Engineer: What is the target?

Analyst: A single-stranded DNA binding protein, or possibly one domain of it.

Engineer: Here are the sequences, each chain numbered sequentially.

Target: MTNNNEPIENTEQTENARMDNRRFICTVDNRTFEGKRAIVNARNSAKSLNSYGEGKRLDVVGAYTAPAVRPQTGQPCTNVYLFTADGDTYFSQSEGINRSILDIVDMFPDMNAENGGIPVVVNSTALGGGKSIKSLQIL

Starting antibody Fv: VH: QVQLVESGGNVVQPGRSLRLSCTASGFTFSDSTMHWVRQAPDKGLEWVAIIAPNLGYTFYADSVKGRFTISRDNSKDTLYLQMNSLRAEDTAVYYCAKKSDDDDGSNYMDVWGQGTTVTVSS VL: DIQMTQSPSTLSASVGDRVTITCRASQSVSSYLAWYQQKPGKAPKLLIYKASSLQSGVPSRFSGSGSGTEFTLTISGLQPDDFATYYCQQQLLGRTFGQGTKVEIK

Predicted starting complex, target first:
């Protein structure tokens, strides 16, 4: 999640426009029972990616994103669900994770369970001034 | 009114360097995966490089790897190609292209610039 | 890199003809294959994505088929606007193009 500490209207207006035109992805076939079930199970029982720990490998075989709101602020955000090779699903509301997975699906359109997916780790990237964002780093 | 405009093409001697620019308008450049593609005179298309918008992941064609660097400045809506150690076979029209924004992870180039010409000759 | 081979290199045809262009990949690219049209002095234009999906604004006389290593672009009822060069491109490793097929007036 990118955390800007300067309260400027142009930055806020730009971010709201990006949120209105957000790209969402779904790498499972949501026309099939299996794809619909994966999405329902992700929404109901995904584990928090925040608790997974930095530096630990995840093998991402798919992703699903959906609009959401942050519970503490009411601001729009994106729920990111990562399907992994171990059969678990992890979720995050981090914008850095969202932008990471958008990049990954563009670079590896054939990411899937049959080929073992894309190995990643959760990483924090310094922005200066004590701020950081989380991202997925490809191993 | 999506538009890409390349610039910086020139005539240069082998071994020299050149930097191309591609200015984007009419779409959110900072969210878009971008490509360079080239076409030698009377030849087919050759993909050159790709750059992702957020973390800067890049890949290159084998023919340019180690010599060319794709980069972007999202604050200026501008894509770059730094071309070092230029060779006669790099002579081409260079296009920038934008990946489609639509749905399901499609990664196809739906908007192209009109190109800028690079000629490498002694 | 995955090599993409188009055939034929040049095709002579008349308005109204049905033309077929093939593209072969040196290894499977699943359905990650696009077709582009290019006219002299112009940038390429996307016609077909993901092997068979028609890009918005492209006439329905264009169609694509295939998966894996063999792909076909078909123009049913060739029009004057269709005399151009056509390229396939795989979207996996190397994102390579075929060498092109020029469709000329017979």
């Amino acid at each position: 999640m990118t955390n800007n500490n300067e309260p400027i209207e142009n930055t806020e207006q730009t971010e709201n426009a990006r949120m209105d035109n957000r790209r969402f992805i779904c790498t499972v076939d949501n026309r099939t029972f299996e794809g619909k079930r994966a999405i329902v199970n992700a929404r109901n029982s995904a584990k928090s990616l925040n608790s997974y720990g930095e530096g630990k490998r995840l093998d991402v075989v798919g992703a699903y994103t959906a609009p959401a709101v942050r519970p503490q602020t009411g601001q729009p955000c994106t729920n990111v669900y990562l399907f992994t090779a171990d059969g678990d699903t992890y979720f995050s509301q981090s914008e850095g994770i969202n932008r990471s997975i958008l990049d990954i699906v563009d670079m590896f359109p054939d990411m899937n369970a049959e080929n073992g997916g894309i190995p990643v780790v959760v990483n924090s990237t310094a922005l200066g001034g004590g701020k950081s964002i989380k991202s997925l780093q490809i191993l | 009114q999506v538009q890409l405009v390349e610039s910086g093409g020139n005539v240069v001697q082998p071994g020299r360097s050149l930097r191309l620019s591609c200015t984007a308008s009419g779409f959110t450049f900072s969210d878009s995966t971008m490509h360079w593609v080239r076409q030698a005179p009377d030849k087919g298309l050759e993909w050159v490089a790709i750059i992702a918008p957020n973390l800067g992941y890049t890949f290159y064609a084998d023919s340019v790897k180690g010599r060319f660097t794709i980069s972007r400045d999202n604050s200026k809506d501008t894509l770059y190609l730094q071309m070092n150690s230029l060779r006669a076979e790099d002579t081409a029209v260079y296009y920038c292209a934008k990946k489609s924004d639509d749905d399901d992870g499609s990664n196809y180039m739906d908007v192209w610039g009109q190109g800028t010409t690079v000629t490498v000759s002694s | 890199d995955i090599q993409m081979t188009q055939s034929p290199s040049t095709l002579s045809a008349s308005v109204g003809d049905r033309v077929t262009i093939t593209c072969r990949a040196s290894q499977s690219v699943s359905s990650y294959l696009a077709w582009y049209q290019q006219k002299p002095g112009k940038a390429p234009k996307l016609l077909i994505y993901k092997a068979s999906s028609l890009q918005s604004g492209v006439p329905s006389r264009f169609s694509g088929s295939g998966s894996g290593t063999e792909f076909t672009l078909t123009i049913s009822g060739l029009q004057p606007d269709d005399f151009a060069t056509y390229y396939c491109q795989q979207q996996l490793l190397g994102r390579t193009f075929g060498q092109g097929t020029k469709v000329e007036i017979k």

Where is the site?

Analyst: Mainly the target's helix around R99 to M107 and the following loop through D110. All structures and binding outcomes here come from computation, not measurement.

Engineer: Take VH I50L+F59Y with VL Y32F. I50 and F59 rest on target M107, F59 also on F108, while Y32 lies against target P109 and D110, hydrogen-bonding to P109's backbone. True or false: predicted binding weakens.

Analyst: True, and no reliable pose emerges. Phenylalanine lacks tyrosine's hydrogen-bonding hydroxyl, but any of these changes could be responsible.

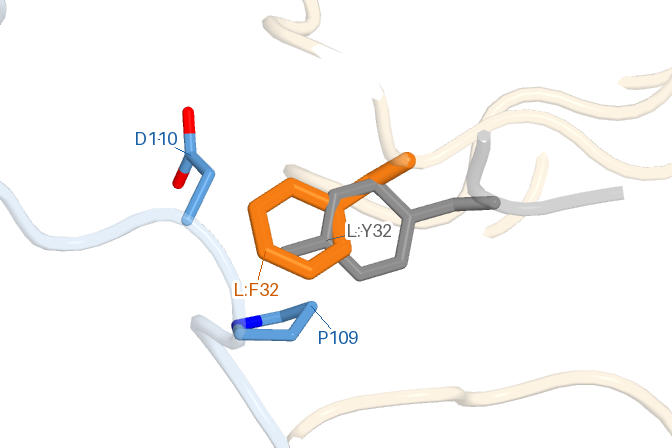
VL Y32F beside target P109 and D110, with the old side chain gray, the new orange and target residues blue. Each close-up shows one of several predicted models, with close polar atoms joined by dashes; a bond that most other predictions lack is treated as absent in the text.

Engineer: Next is VH A52N+Y57P+T58F. A52 sits against target D103, and T58 grazes M107. Y57 covers target D103, M107 and I138 and bonds to L136's backbone. Is this candidate predicted to bind worse?

Analyst: Yes, worse, with its placement uncertain. Proline may distort the loop, or asparagine may crowd alanine's small space.

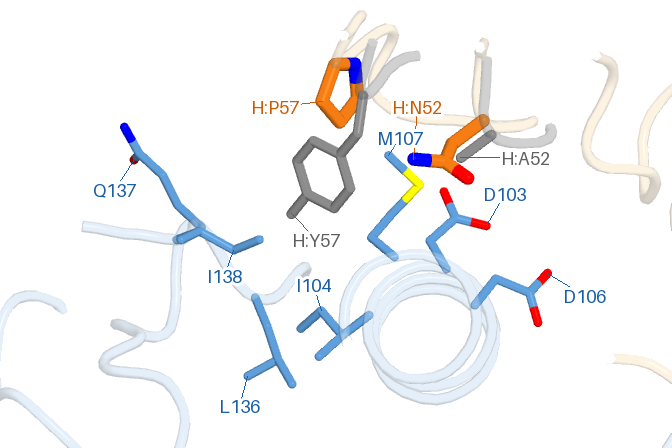
VH Y57P+A52N, overlaid on the earlier pose, near target D103, M107 and I138.

Engineer: Consider VH P53G with VL Q91P+R95S. P53 and Q91 only brush target D103 and P109, respectively; R95 hydrogen-bonds to target M107's backbone. Claim: predicted binding improves.

Analyst: Disagree; it worsens, and the model cannot settle on a pose. Serine probably falls short of arginine's reach, and removing or adding prolines may reshape the loops.

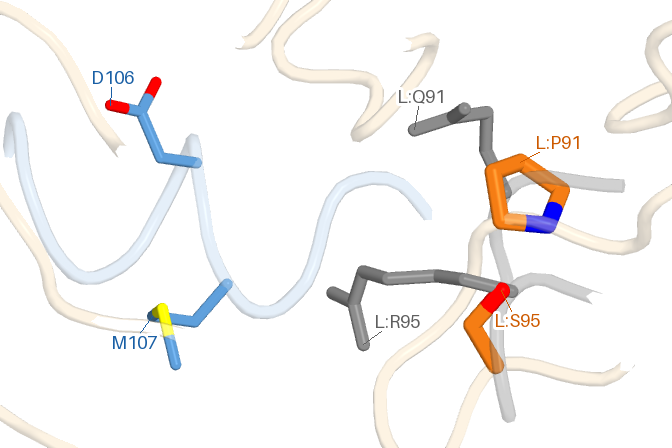
VL R95S+Q91P with target D106 and M107.

Engineer: VH D31L replaces an aspartate in marginal contact with target R99. True or false: modelled binding weakens.

Analyst: True. Without a trustworthy pose I can only infer that negative charge helps beside that arginine, even with little direct contact.

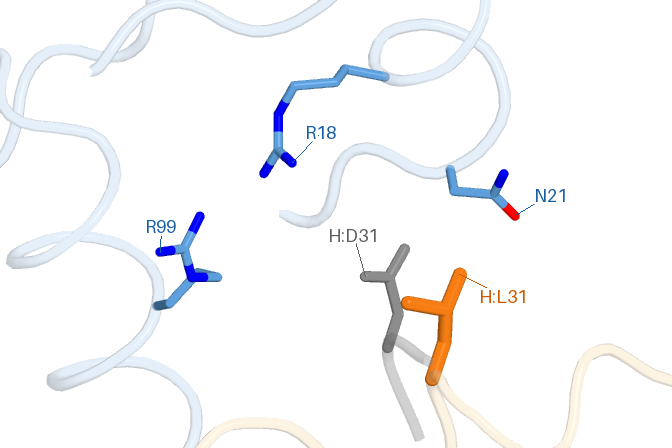
VH D31L near target R18, N21 and R99.

Engineer: Now VH L55R+Y57R with VL Y32F+R95Y. L55 rests on target S100, its backbone bonding to D103. Y57 covers target D103, M107 and I138, while Y32 and R95 bond to the target backbone. Is predicted binding worse?

Analyst: Yes, and the geometry is unresolved. Several backbone-binding side chains change together, which may be too costly. The starting design remains the template.

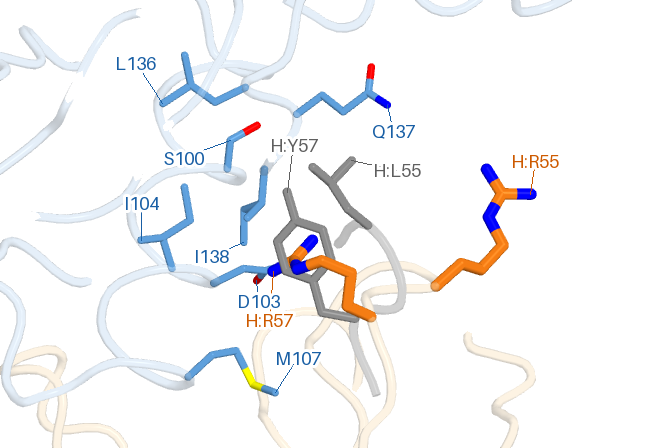
VH Y57R+L55R, overlaid on the earlier pose, near target S100, D103, M107 and I138.

Engineer: VH L55F alone replaces that leucine on target S100. Claim: this candidate is a better predicted binder.

Analyst: Agree, far better. F55 keeps the backbone bond to target D103 and spreads across P7, R99, S100 and S135. The broad ring likely fills space that leucine leaves open. Neighboring VH N54 loses a bond to target R99 but gains bonds to R18 and I8's backbone. This becomes the template.

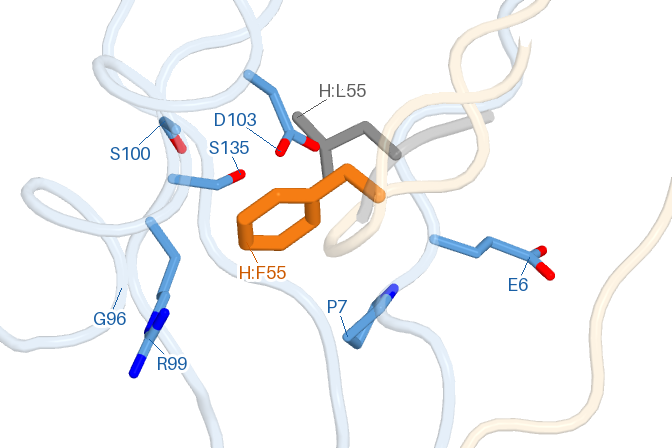
VH L55F among target P7, R99, S100 and S135.

Engineer: Next, VH N54Y+K99R+D103Y with VL L93M. N54 bonds to target I8, R18, R99 and D103. K99 forms a salt bridge with target D106, VH D103 skims target F24 to C26, and L93 has no steady contact. True or false: predicted binding weakens.

Analyst: False, it strengthens. Y54 gives up asparagine's side-chain bonds but keeps its backbone bonds and lies across target R99, L102 and D103. VH R99 retains the salt bridge, VH Y103 meets target F24, and M93 finds no consistent partner. Added aromatic packing may outweigh the lost polar contacts, including VH D31's salt bridge to target R99, though no change is isolated. All four carry forward.

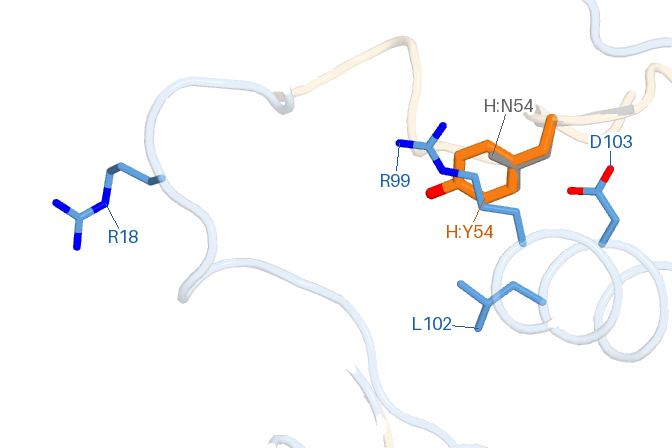
VH N54Y with target R18, R99, L102 and D103.

Engineer: Then VH Y54I+D102R+G105A. Y54 lies along the target helix, D102 grazes target R23, and G105 has no lasting contact. Is this worse than the template in prediction?

Analyst: Yes, far worse, with no dependable pose. Isoleucine may not replace the ring's flat surface, and the new arginine could repel target R23.

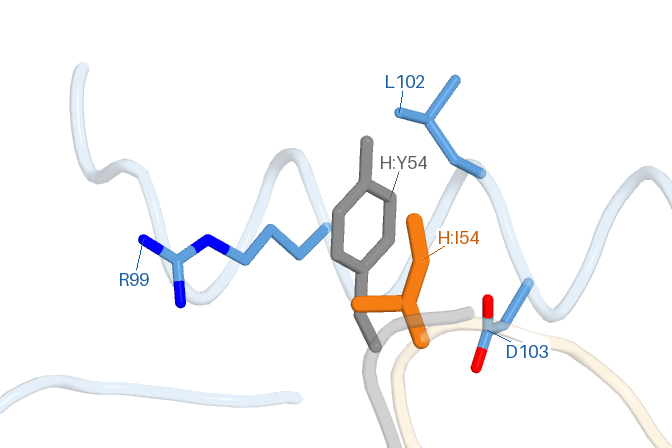
VH Y54I beside target R99, L102 and D103.

Engineer: Consider VH Y54K+R99E+N107Y. Y54 covers target R99, L102 and D103; VH R99 pairs with target D106, which N107 lightly touches. Claim: modelled binding improves.

Analyst: Disagree; it is far worse, and the docking is uncertain. Plausibly glutamate repels target D106, while lysine brings positive charge beside target R99.

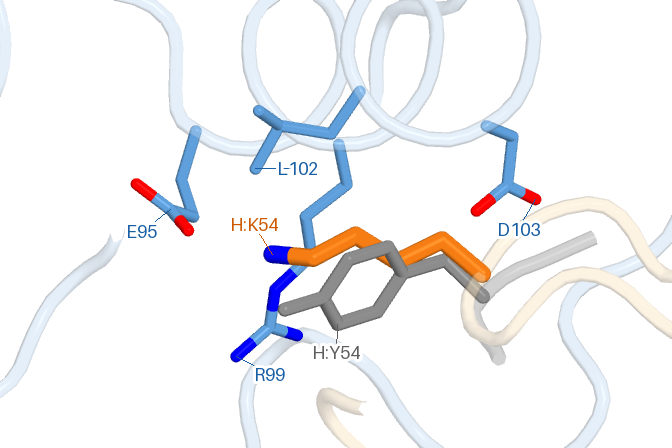
VH Y54K, overlaid on the earlier pose, near target E95, R99, L102 and D103.

Engineer: VH Y57K replaces a ring now resting on target N3, D103, M107 and I138. True or false: predicted binding weakens.

Analyst: True. K57 only brushes target M107, and new packing of VH N107 on target D106 does not compensate. The flexible lysine apparently surrenders the ring's contacts without supplying its own. The template stands.

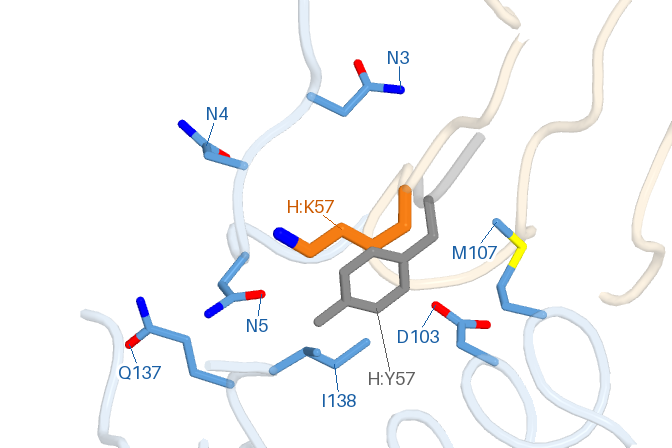
VH Y57K near target N3, D103, M107 and I138.

Engineer: Now VH Y57N+D102I with VL G94P. Y57 has those same contacts, D102 is at the edge of target R23, and G94 has no regular partner. Is predicted binding worse?

Analyst: No, it's better. N57 hydrogen-bonds to target D103 and still meets M107, so a short amide may suit this spot. VH S30, D31 and Y54 also gain contacts with target R18. I102 and P94 make no steady contact but could influence loop shape, so the credit cannot be assigned. This is the new template.

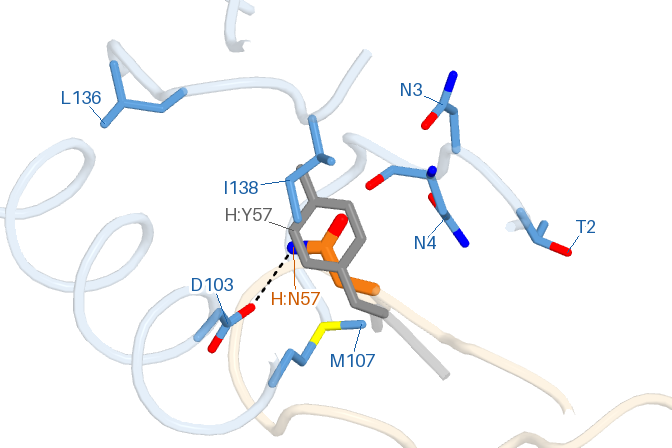
VH Y57N with target D103, M107 and I138.

Engineer: Take VH I50V+F55G+N57D+G105D. I50 touches target M107, F55 spans P7, G96, R99, S100 and S135, N57 bonds to D103, and G105 skims V105 and P109. Claim: predicted binding improves.

Analyst: Disagree; it is far worse, and no convincing pose appears. Glycine removes the ring, and aspartate at 57 would face acidic target D103. Both are plausible costs.

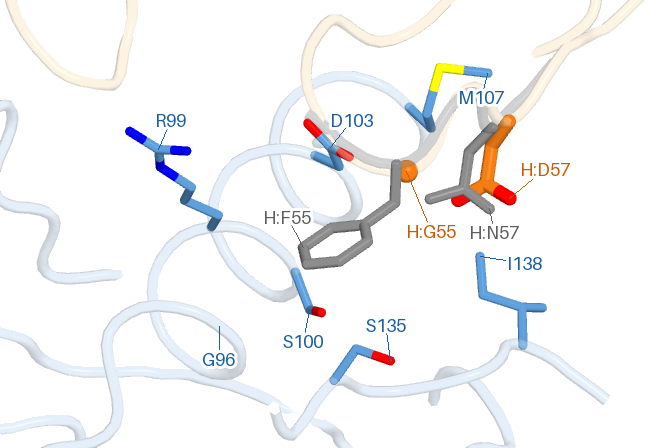
VH F55G+N57D near target R99, S100, D103 and M107.

Engineer: Next, VH F55L+N57G with VL L92Y. F55 and N57 sit as just described, and L92 leans on target D110. True or false: modelled binding weakens.

Analyst: True, and the pose shifts. L55 meets target S100, D103 and I138 but misses P7 and S135, while G57 loses the bond to D103. Y92 adds target P109, and the heavy chain trades R18 contacts for R23. The decline fits the earlier preference for phenylalanine over leucine, though it is not isolated here.

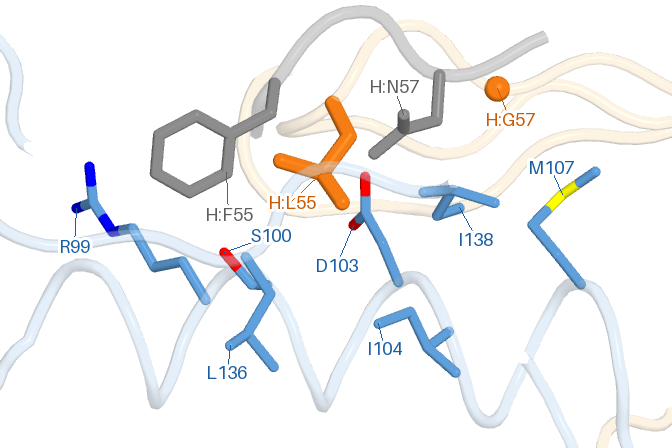
VH F55L+N57G around target S100, D103, M107 and I138.

Engineer: Consider VH Y54V+R99L with VL Y32W+L92M. Y54 touches target I8, R18 and the helix, and VH R99 pairs with target D106. Y32 bonds to target P109's backbone, and L92 rests on D110. Is predicted binding worse?

Analyst: Yes, worse, in a displaced pose. V54 retains only target R99, L99 touches D106 without a salt bridge, and W32 keeps its packing but loses the hydrogen bond. M92 still meets target D110. Lost polar anchors and reduced coverage probably both matter.

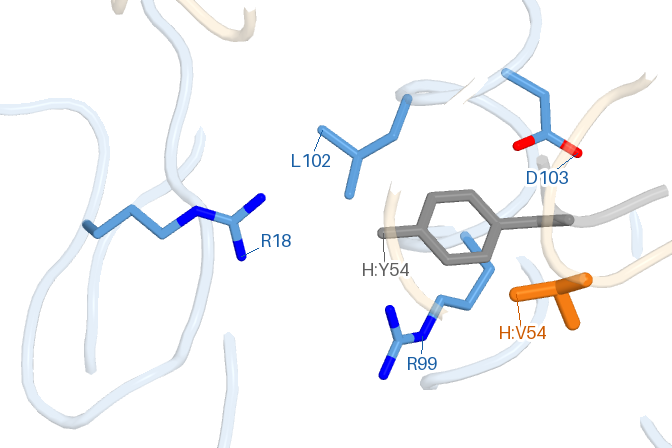
VH Y54V with target R18, R99, L102 and D103.

Engineer: Which design comes out best?

Analyst: The one carrying VH N54Y+L55F+Y57N+K99R+D102I+D103Y and VL L93M+G94P. Its predicted binding is far better than the start's, with a confidently modelled interface.

Final sequences: VH: QVQLVESGGNVVQPGRSLRLSCTASGFTFSDSTMHWVRQAPDKGLEWVAIIAPYFGNTFYADSVKGRFTISRDNSKDTLYLQMNSLRAEDTAVYYCAKRSDIYDGSNYMDVWGQGTTVTVSS VL: DIQMTQSPSTLSASVGDRVTITCRASQSVSSYLAWYQQKPGKAPKLLIYKASSLQSGVPSRFSGSGSGTEFTLTISGLQPDDFATYYCQQQLMPRTFGQGTKVEIK

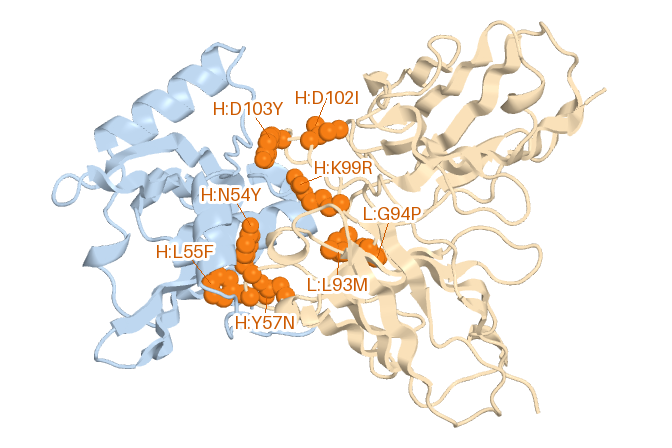
The whole final complex, target pale blue and binder pale orange, with side chains that differ from the start as orange spheres.

Engineer: What does this target want from a binder?

Analyst: The predictions favor broad aromatic side chains against its helix. Phenylalanine at VH 55, spanning target P7, R99, S100 and S135, has the clearest support. Tyrosine at VH 54, covering target R18, R99, L102 and D103, has support only from combined changes.

They also favor polar partners for the helix's aspartates: VH N57 for target D103, and VH T33 plus a positive residue at VH 99 for target D106. Acidic VH D31 pairs with target R18. Further along, VH I50 and VL M93 give target M107 hydrophobic company, while VL R95 and Y32 hydrogen-bond to the target backbone.

The predictions disfavor leucine at VH 31, lysine at VH 57 and shrinking VH 55. Less certainly, since those changes come in groups, they argue against losing the ring at VH 54, placing acids opposite target D103 or D106, and removing the light chain's hydrogen-bond donors.